# Interface substitutions in a minibinder against a TfoX N-terminal domain-containing protein

The starting design is a three-helix minibinder of 63 residues, modelled against a TfoX N-terminal domain-containing protein from Robiginitalea. All structures and binding outcomes described here come from computation rather than measurement.

Target sequence: MPYSKELEDRLNRMLESRHPEASKHLTVKYMFGGLAYLYKGKMSVGVVGHSLMARVPANAMEQALLRRGARPMDFTGRVMKEFVFVDPEGFRDDSEMEQWIEWGLEHARQKSAPPKRIAGK

Starting design: GDAEEDLFAFMLAFAIGFVIQNGDTEEQLRQAEEAIAQYSDELSDEAKDEFRREVLEIIRAFQ

This is the structural model for those sequences.
């Protein structure tokens, strides 16, 4: 199995119990043997093997990368902005996983919000 | 635009995650082509070509 079913099940339970509004707007895409959870079409969190992939708002990236198990996505000399790869030690507790979910959903909400017209920009 | 840019970004992030956890180059390339094919209607030809180039760079970085 390319991804952990137990991690998928745990993620689904937390999304359904703690984020019922968001769960109504989630779709899942499969790619590279992993799962991407899209809130209104925008990437929020995902499962890659036994690890999480999380989107994180730009203003939270520095804080997120200091957390246990968090790694940046910068392997080609290109920094993948606002993505964090999280090893299992980074979400052993539900409160830790909840933080990654909250950041992922916040990022997706920002990306899915209707654009506001700003004068000249 | 914005939707294509978002899709491209998380396709690439998942490619990196896969390459980190799986060292089989033939499988890495197969997965890249499967992802391109699966989401072909959402990607321009230019984005598909760029994705192929980026995946090759990721693979080389780990090999």
């Amino acid at each position: 199995m390319p991804y952990s079913k137990e991690l998928e099940d745990r993620l689904n339970r937390m999304l359904e119990s703690r984020h019922p509004e968001a769960s109504k707007h989630l779709t899942v895409k499969y790619m590279f043997g992993g799962l991407a959870y899209l809130y209104k079409g925008k990437m929020s969190v995902g499962v890659v093997g036994h690890s999480l992939m999380a989107r994180v708002p730009a203003n939270a990236m520095e804080q997120a990368l200091l957390r246990r198990g968090a790694r940046p996505m910068d392997f080609t000399g290109r920094v993948m902005k606002e993505f964090v790869f999280v090893d299992p030690e980074g979400f052993r507790d539900d409160s830790e996983m909840e933080q990654w979910i909250e950041w992922g959903l916040e990022h997706a909400r920002q990306k899915s919000a209707p654009p506001k017209r700003i004068a000249g920009k | 635009g914005d939707a294509e840019e978002d899709l491209f970004a998380f396709m690439l992030a998942f490619a990196i995650g896969f390459v980190i956890q799986n060292g089989d180059t033939e499988e890495q390339l197969r997965q890249a082509e499967e992802a391109i094919a699966q989401y072909s209607d959402e990607l321009s030809d230019e984005a598909k070509d760029e994705f192929r180039r980026e995946v090759l760079e990721i693979i080389r970085a780990f090999q």

Helix 1 lies across the target's strands, where binder Phe10 and Phe14 cover a hydrophobic surface that includes Met31, Ala36 and Met43. Side chains from all three helices surround the target's loop residue Phe32, while helices 1 and 3 meet another loop at Phe75. Binder Asp6, Glu42 and Glu54 form salt bridges with target Arg55, Lys29 and Arg78, respectively.

Each candidate is built from, and compared with, the best design so far, called the reference.

## 1. M11F and E54R

Binder Met11 rests against target Met31, and Glu54 pairs with target Arg78. With M11F and E54R, predicted binding is reduced, so the starting design remains the reference. Phe11 keeps the Met31 contact, but Arg54 places a positive charge beside Arg78. Repulsion is a plausible cause, although the two effects are not separated.

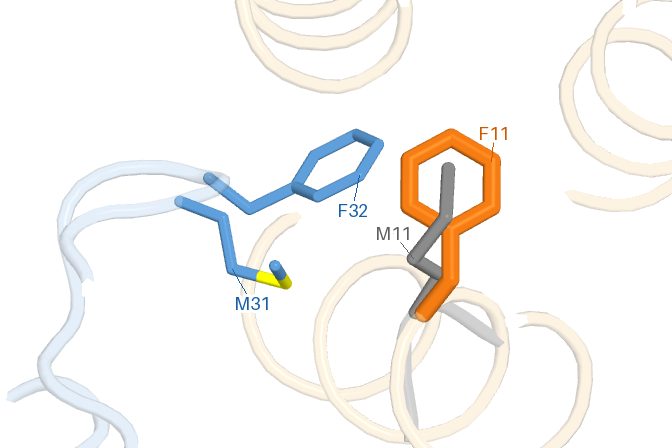
M11F beside target Met31 and Phe32, with the old side chain in gray, the new one in orange and target residues in blue. Dashes in these pictures mark polar contacts in a single prediction; some don't hold up in repeat predictions, and the text doesn't count them.

## 2. A9M and L12D

A9M and L12D alter helix 1 residues that touch target Phe83 and Met80, respectively. The candidate scores below the reference and is set aside. Met9 only grazes target Arg55 and Met80, while Asp12 skims Arg78 and Met80. The loss of close hydrophobic contact at both positions probably accounts for the decline.

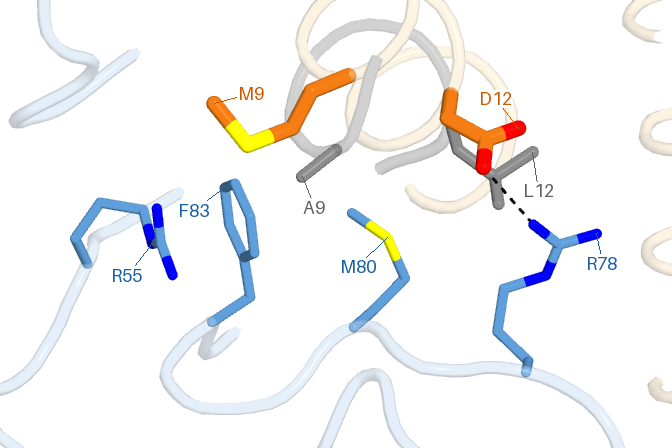
A9M and L12D with target Arg55, Arg78, Met80 and Phe83.

## 3. A3E and Q21S

Binder Ala3 scarcely reaches target Lys42, whereas Gln21 lies against target Val48 and hydrogen-bonds to its backbone. After A3E and Q21S, the modelled interaction gets weaker, and neither is kept. Glu3 remains peripheral, and Ser21 has no steady partner. Serine seems too short to make the bond that glutamine provides.

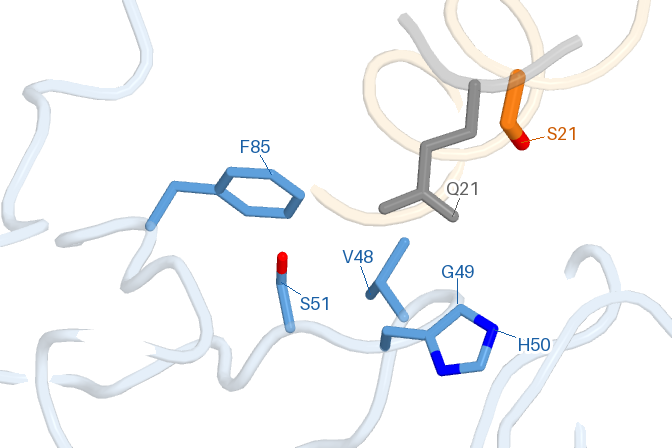
Q21S near target Val48, Gly49, His50 and Ser51.

## 4. E42M and E50W

E42M replaces the helix 2 partner of target Lys29, and E50W changes a helix 3 residue that just brushes target Arg78. By the model, this candidate is less likely to bind, and the reference stands. Neither new side chain settles on the target, which suggests that a salt bridge is given up with nothing in return.

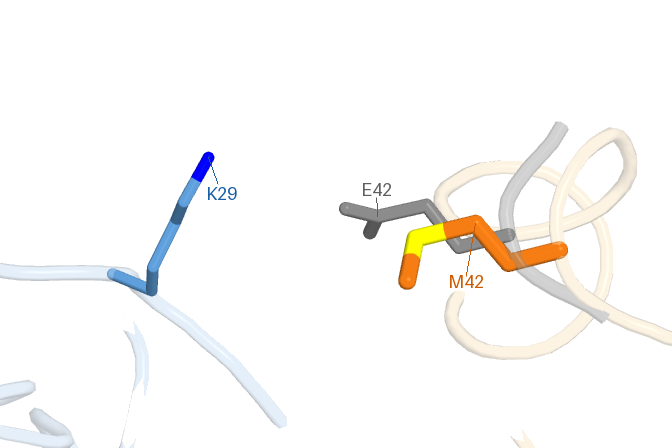
E42M beside target Lys29.

## 5. I16W and I20R

On helix 1, Ile16 contacts target Met73, Phe75 and Met80, and Ile20 also touches Phe75. With I16W and I20R, predicted binding is improved, and the candidate becomes the reference.

Trp16 retains the old partners, adds target Asp74 and Phe85, and hydrogen-bonds to the Asp74 backbone. Arg20 lies against target Phe85 and Arg71, despite the latter's like charge, and forms a salt bridge with Asp87. Both side chains combine nonpolar surface with a hydrogen-bond donor, which may suit this chemically mixed region. Either or both could supply the gain.

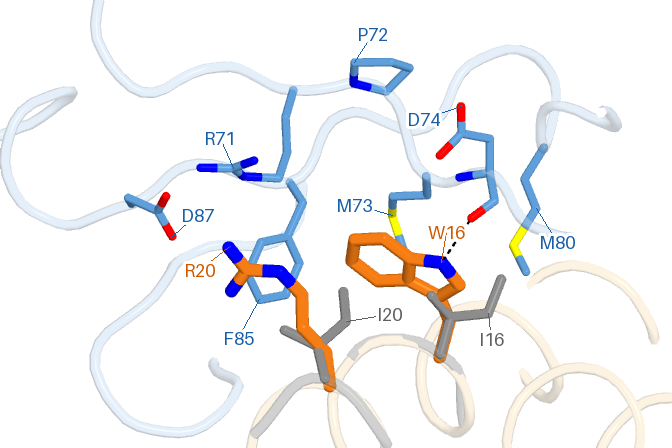
I16W and I20R among target Arg71, Met73, Asp74, Met80, Phe85 and Asp87.

## 6. A3E and E54L

A3E again changes the residue at the fringe of target Lys42, while E54L replaces the partner of target Arg78. Predicted binding is essentially unchanged, and the reference is retained. Glu3 stays marginal, Leu54 leans on target Phe75, and binder Glu57 gains a hydrogen bond to target Thr76. These contacts may offset the lost salt bridge, or the bridge may contribute little.

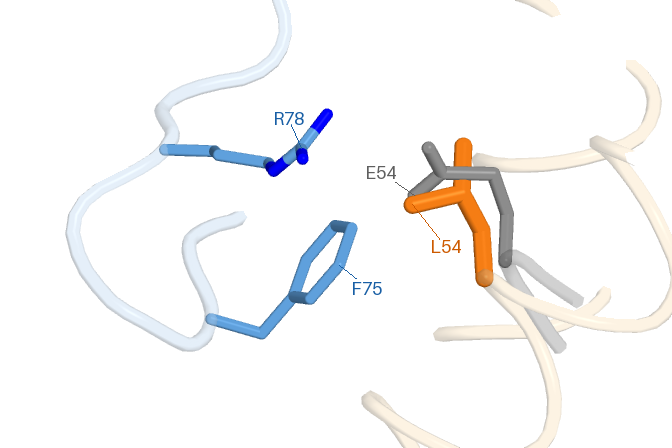
E54L with target Phe75 and Arg78.

## 7. Q21M and I58W

In the reference, Gln21 bonds to the backbone of target Val48, and Ile58 on helix 3 sits against target Phe75. The candidate carrying Q21M and I58W scores far below it and is discarded. Met21 still touches Val48 but lacks the hydrogen bond. Trp58 leaves Phe75 and hardly reaches target Arg78, and binder Glu57 also loses Phe75. The missing bond and a poorer fit of helix 3 may both contribute.

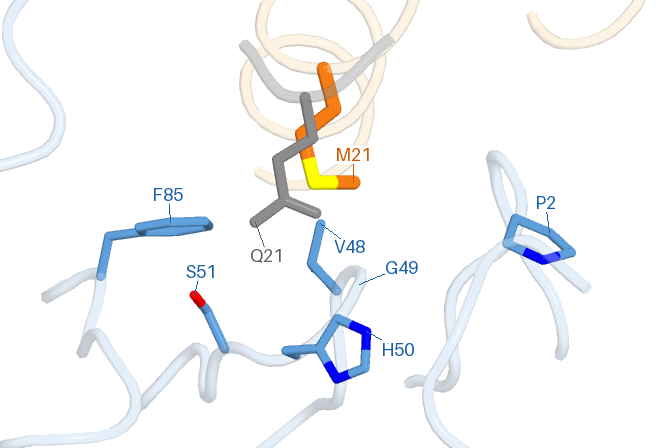
Q21M near target Val48, His50, Ser51 and Phe85.

## 8. W16R and Q31E

Binder Trp16 spans target Met73, Asp74, Phe75, Met80 and Phe85, while Gln31 on helix 2 touches target Phe32 and bonds to its backbone. W16R and Q31E weaken the modelled interaction and are not carried forward. Arg16 keeps the Asp74 backbone bond and adds a salt bridge to that residue, but loses Met80 and Phe85. Glu31 preserves the glutamine's contacts. An ion pair appears a poor exchange for the broad indole ring, though the new charge at position 31 may also cost something.

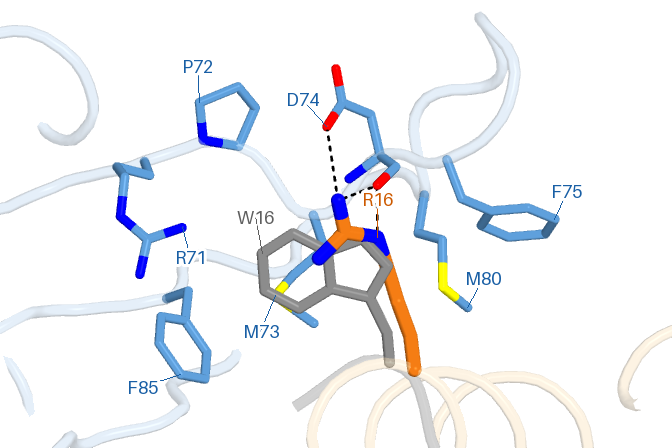
W16R among target Met73, Asp74, Phe75, Met80 and Phe85.

## 9. L12Y and F18Y

L12Y and F18Y place tyrosines on helix 1, where Leu12 now touches target Phe75 and Met80, and Phe18 meets target Phe32. Predicted binding is reduced, leaving the reference in place. Tyr18 keeps Phe32, but Tyr12 holds only Met80. Binder Trp16 loses both Met80 and its bond to target Asp74, and Phe14 loses target Met53. The larger side chains may be unsettling their neighbours.

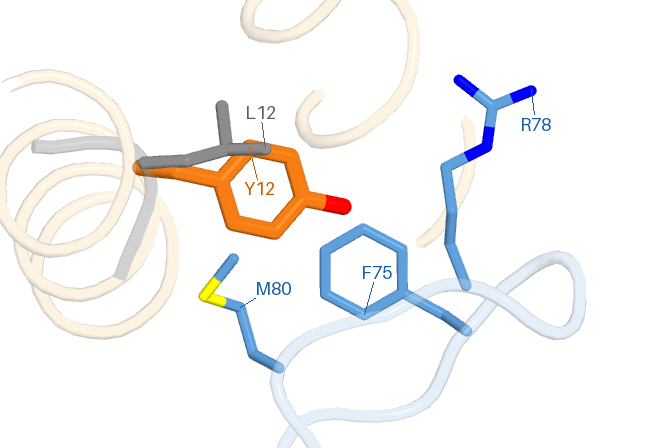
L12Y beside target Phe75, Arg78 and Met80.

## 10. F10R and A13E

Binder Phe10 covers target Met31, Leu38, Met43 and Phe83, and Ala13 faces target Met53, Met73 and Phe83. With F10R and A13E, the design is far less likely to bind, by the model, and is dropped. The binder cannot be placed reliably, so no new contacts can be described. A likely explanation is the cost of stripping water from charged groups to bury them on a hydrophobic surface.

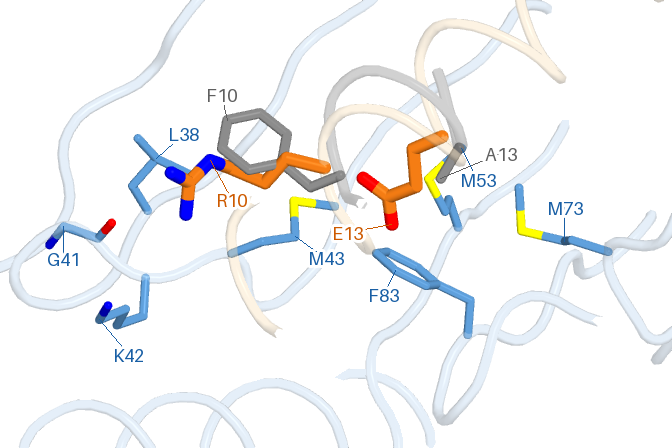
F10R and A13E, laid onto the reference pose, near target Leu38, Met43, Met53, Met73 and Phe83.

## 11. D6E

Binder Asp6, early in helix 1, makes only glancing contact with target Lys42 and Lys111 in the current reference. D6E lengthens it by one methylene group. The modelled interaction gets stronger, and this candidate becomes the reference.

Glu6 lies against Lys42, hydrogen-bonds to the backbone of target Met43 and pairs with target Arg55, as aspartate does in the starting design. Binder Phe10 also regains target Lys29 and Ala36. The gain belongs to this single substitution, probably because the longer side chain reaches these partners more easily.

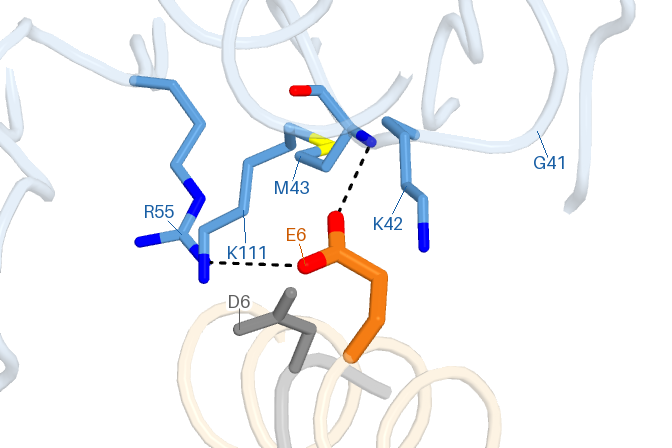
D6E with target Lys42, Met43, Arg55 and Lys111.

## 12. G17Y and Y39E

Binder Gly17 lies just within reach of target Val48 and Phe85. On helix 2, Tyr39 contacts target Lys29 and Met31 and bonds to the Tyr30 backbone. With G17Y and Y39E, the candidate scores about level with the reference and is not adopted. Tyr17 sits firmly against Val48 and Phe85, and Glu39 trades the backbone bond for a salt bridge to Lys29. Among other shifts, binder Glu6 loses its bond to target Met43. Gains and losses may roughly cancel.

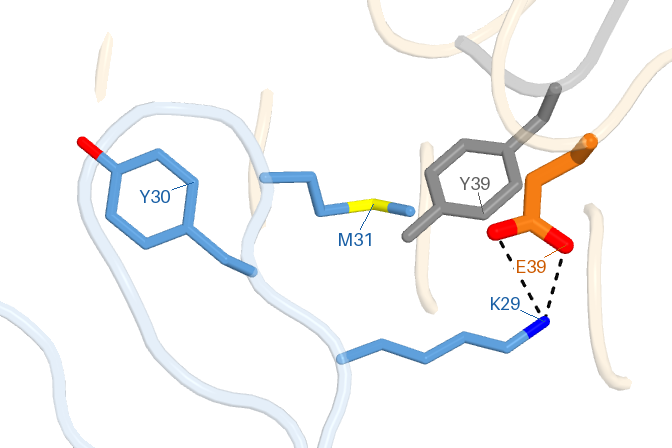
Y39E beside target Lys29, Tyr30 and Met31.

## 13. E6D and F14V

E6D shortens the residue that engages target Lys42, Met43 and Arg55. F14V replaces a central helix 1 ring whose target partners include Met31, Phe32, Leu35, Val48 and Met53. Predicted binding is greatly reduced, and the reference holds. Asp6 keeps only the Arg55 bridge and Val14 only Met31, while binder Phe10 and Ala15 also lose contacts. Valine probably leaves the central site underfilled, adding to the cost of reversing D6E.

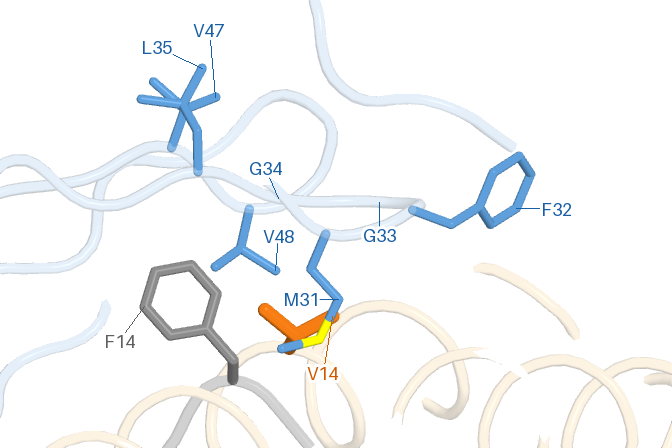
F14V among target Met31, Phe32, Gly34, Leu35 and Val48.

## 14. Q31E and E54K

Binder Gln31 rests on target Phe32, and Glu54 pairs with target Arg78. Q31E and E54K give a candidate that scores below the reference and is not kept. Glu31 stays on Phe32, while Lys54 touches target Phae75 and forms no salt bridge. Since leucine is tolerated at position 54, positive charge may matter more than the lost bridge. However, Q31E also appears in candidate 8 and could share responsibility.

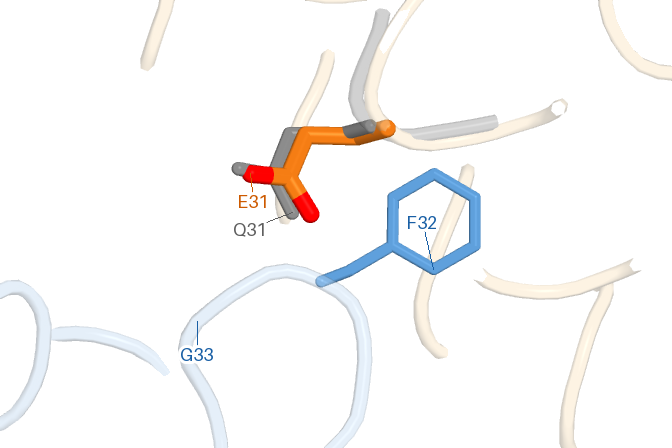
Q31E beside target Phe32 and Gly33.

## 15. A9E and F10I

Binder Ala9 touches target Phe83, and Phe10 spreads over target Lys29, Met31, Ala36, Leu38, Met43 and Phe83. With A9E and F10I, the design is more likely to bind, by the model, and becomes the reference.

Glu9 forms salt bridges with target Arg55 and Lys111. The smaller Ile10 retains Met31, Leu38 and Met43, and binder Leu7 picks up Lys29. The new ion pairs plausibly complement this basic patch while isoleucine preserves enough hydrophobic contact, but neither substitution is tested alone.

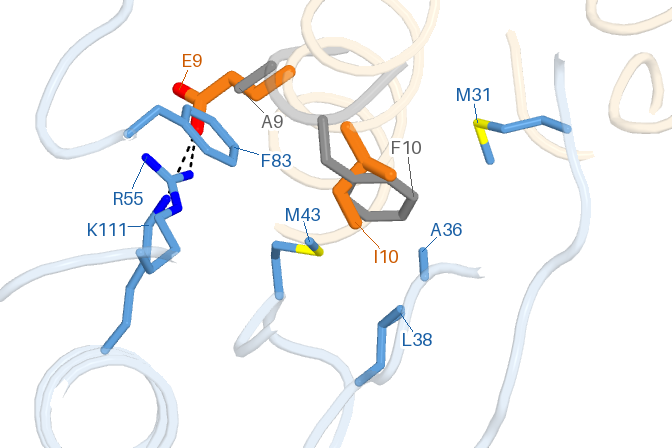
A9E and F10I with target Met31, Leu38, Met43, Arg55, Phe83 and Lys111.

## 16. E6Y and A13F

Binder Glu6 now bridges to target Arg55 and Lys111 as well as engaging Lys42 and Met43, and Ala13 fits against target Met53 and Phe83. After E6Y and A13F, the modelled interaction gets much weaker, and both are rejected. Tyr6 keeps Lys42 and the Met43 backbone bond, but the salt bridges of binder positions 6 and 9 all disappear. Phe13 additionally reaches target Met43, Met73 and Val84, yet binder Ile10 loses target Leu38. The lost charge pairing probably matters, and the bulky ring may also displace helix 1.

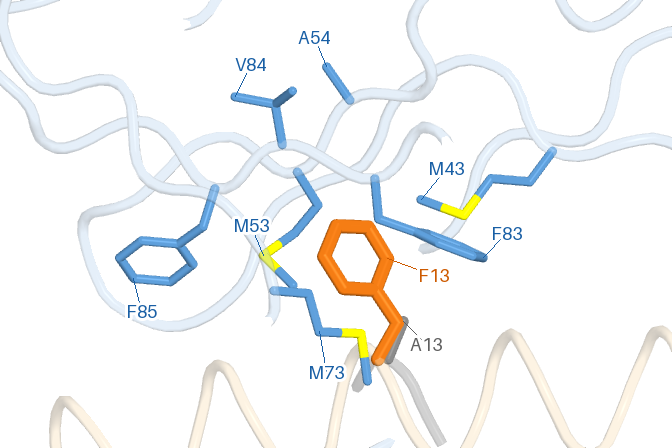
A13F among target Met43, Met53, Met73, Phe83 and Val84.

## The final design and the target's preferences

Candidate 15 is the best design overall. It carries D6E, A9E, F10I, I16W and I20R, scores far above the starting design, and has a confidently predicted interface.

Final design: GDAEEELFEIMLAFAWGFVRQNGDTEEQLRQAEEAIAQYSDELSDEAKDEFRREVLEIIRAFQ

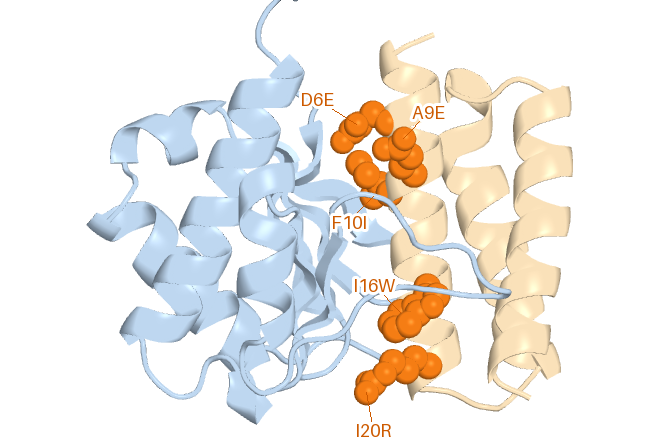
The final complex, with the target in pale blue, the binder in pale orange and side chains that differ from the start as orange spheres.

Because most substitutions come in pairs, preferences at individual positions are largely inferred. The predictions favor a hydrophobic centre on binder helix 1, with isoleucine or phenylalanine at 10, a small alanine at 13 and phenylalanine at 14. On one side, they favor glutamates at 6 and 9, facing target Arg55 and Lys111. On the other, they favor side chains that both pack and make polar bonds: Trp16 to the backbone of target Asp74, Arg20 to target Asp87, and Gln21 to the backbone of target Val48. Binder Leu12, Glu42 and Ile58 appear worth keeping opposite target Met80, Lys29 and Phe75.

The predictions disfavor charge in the hydrophobic centre, a small residue at binder position 14, aromatic bulk at 12, 13 or 58, removal of the acid at 6, and positive charge at 54 beside target Arg78.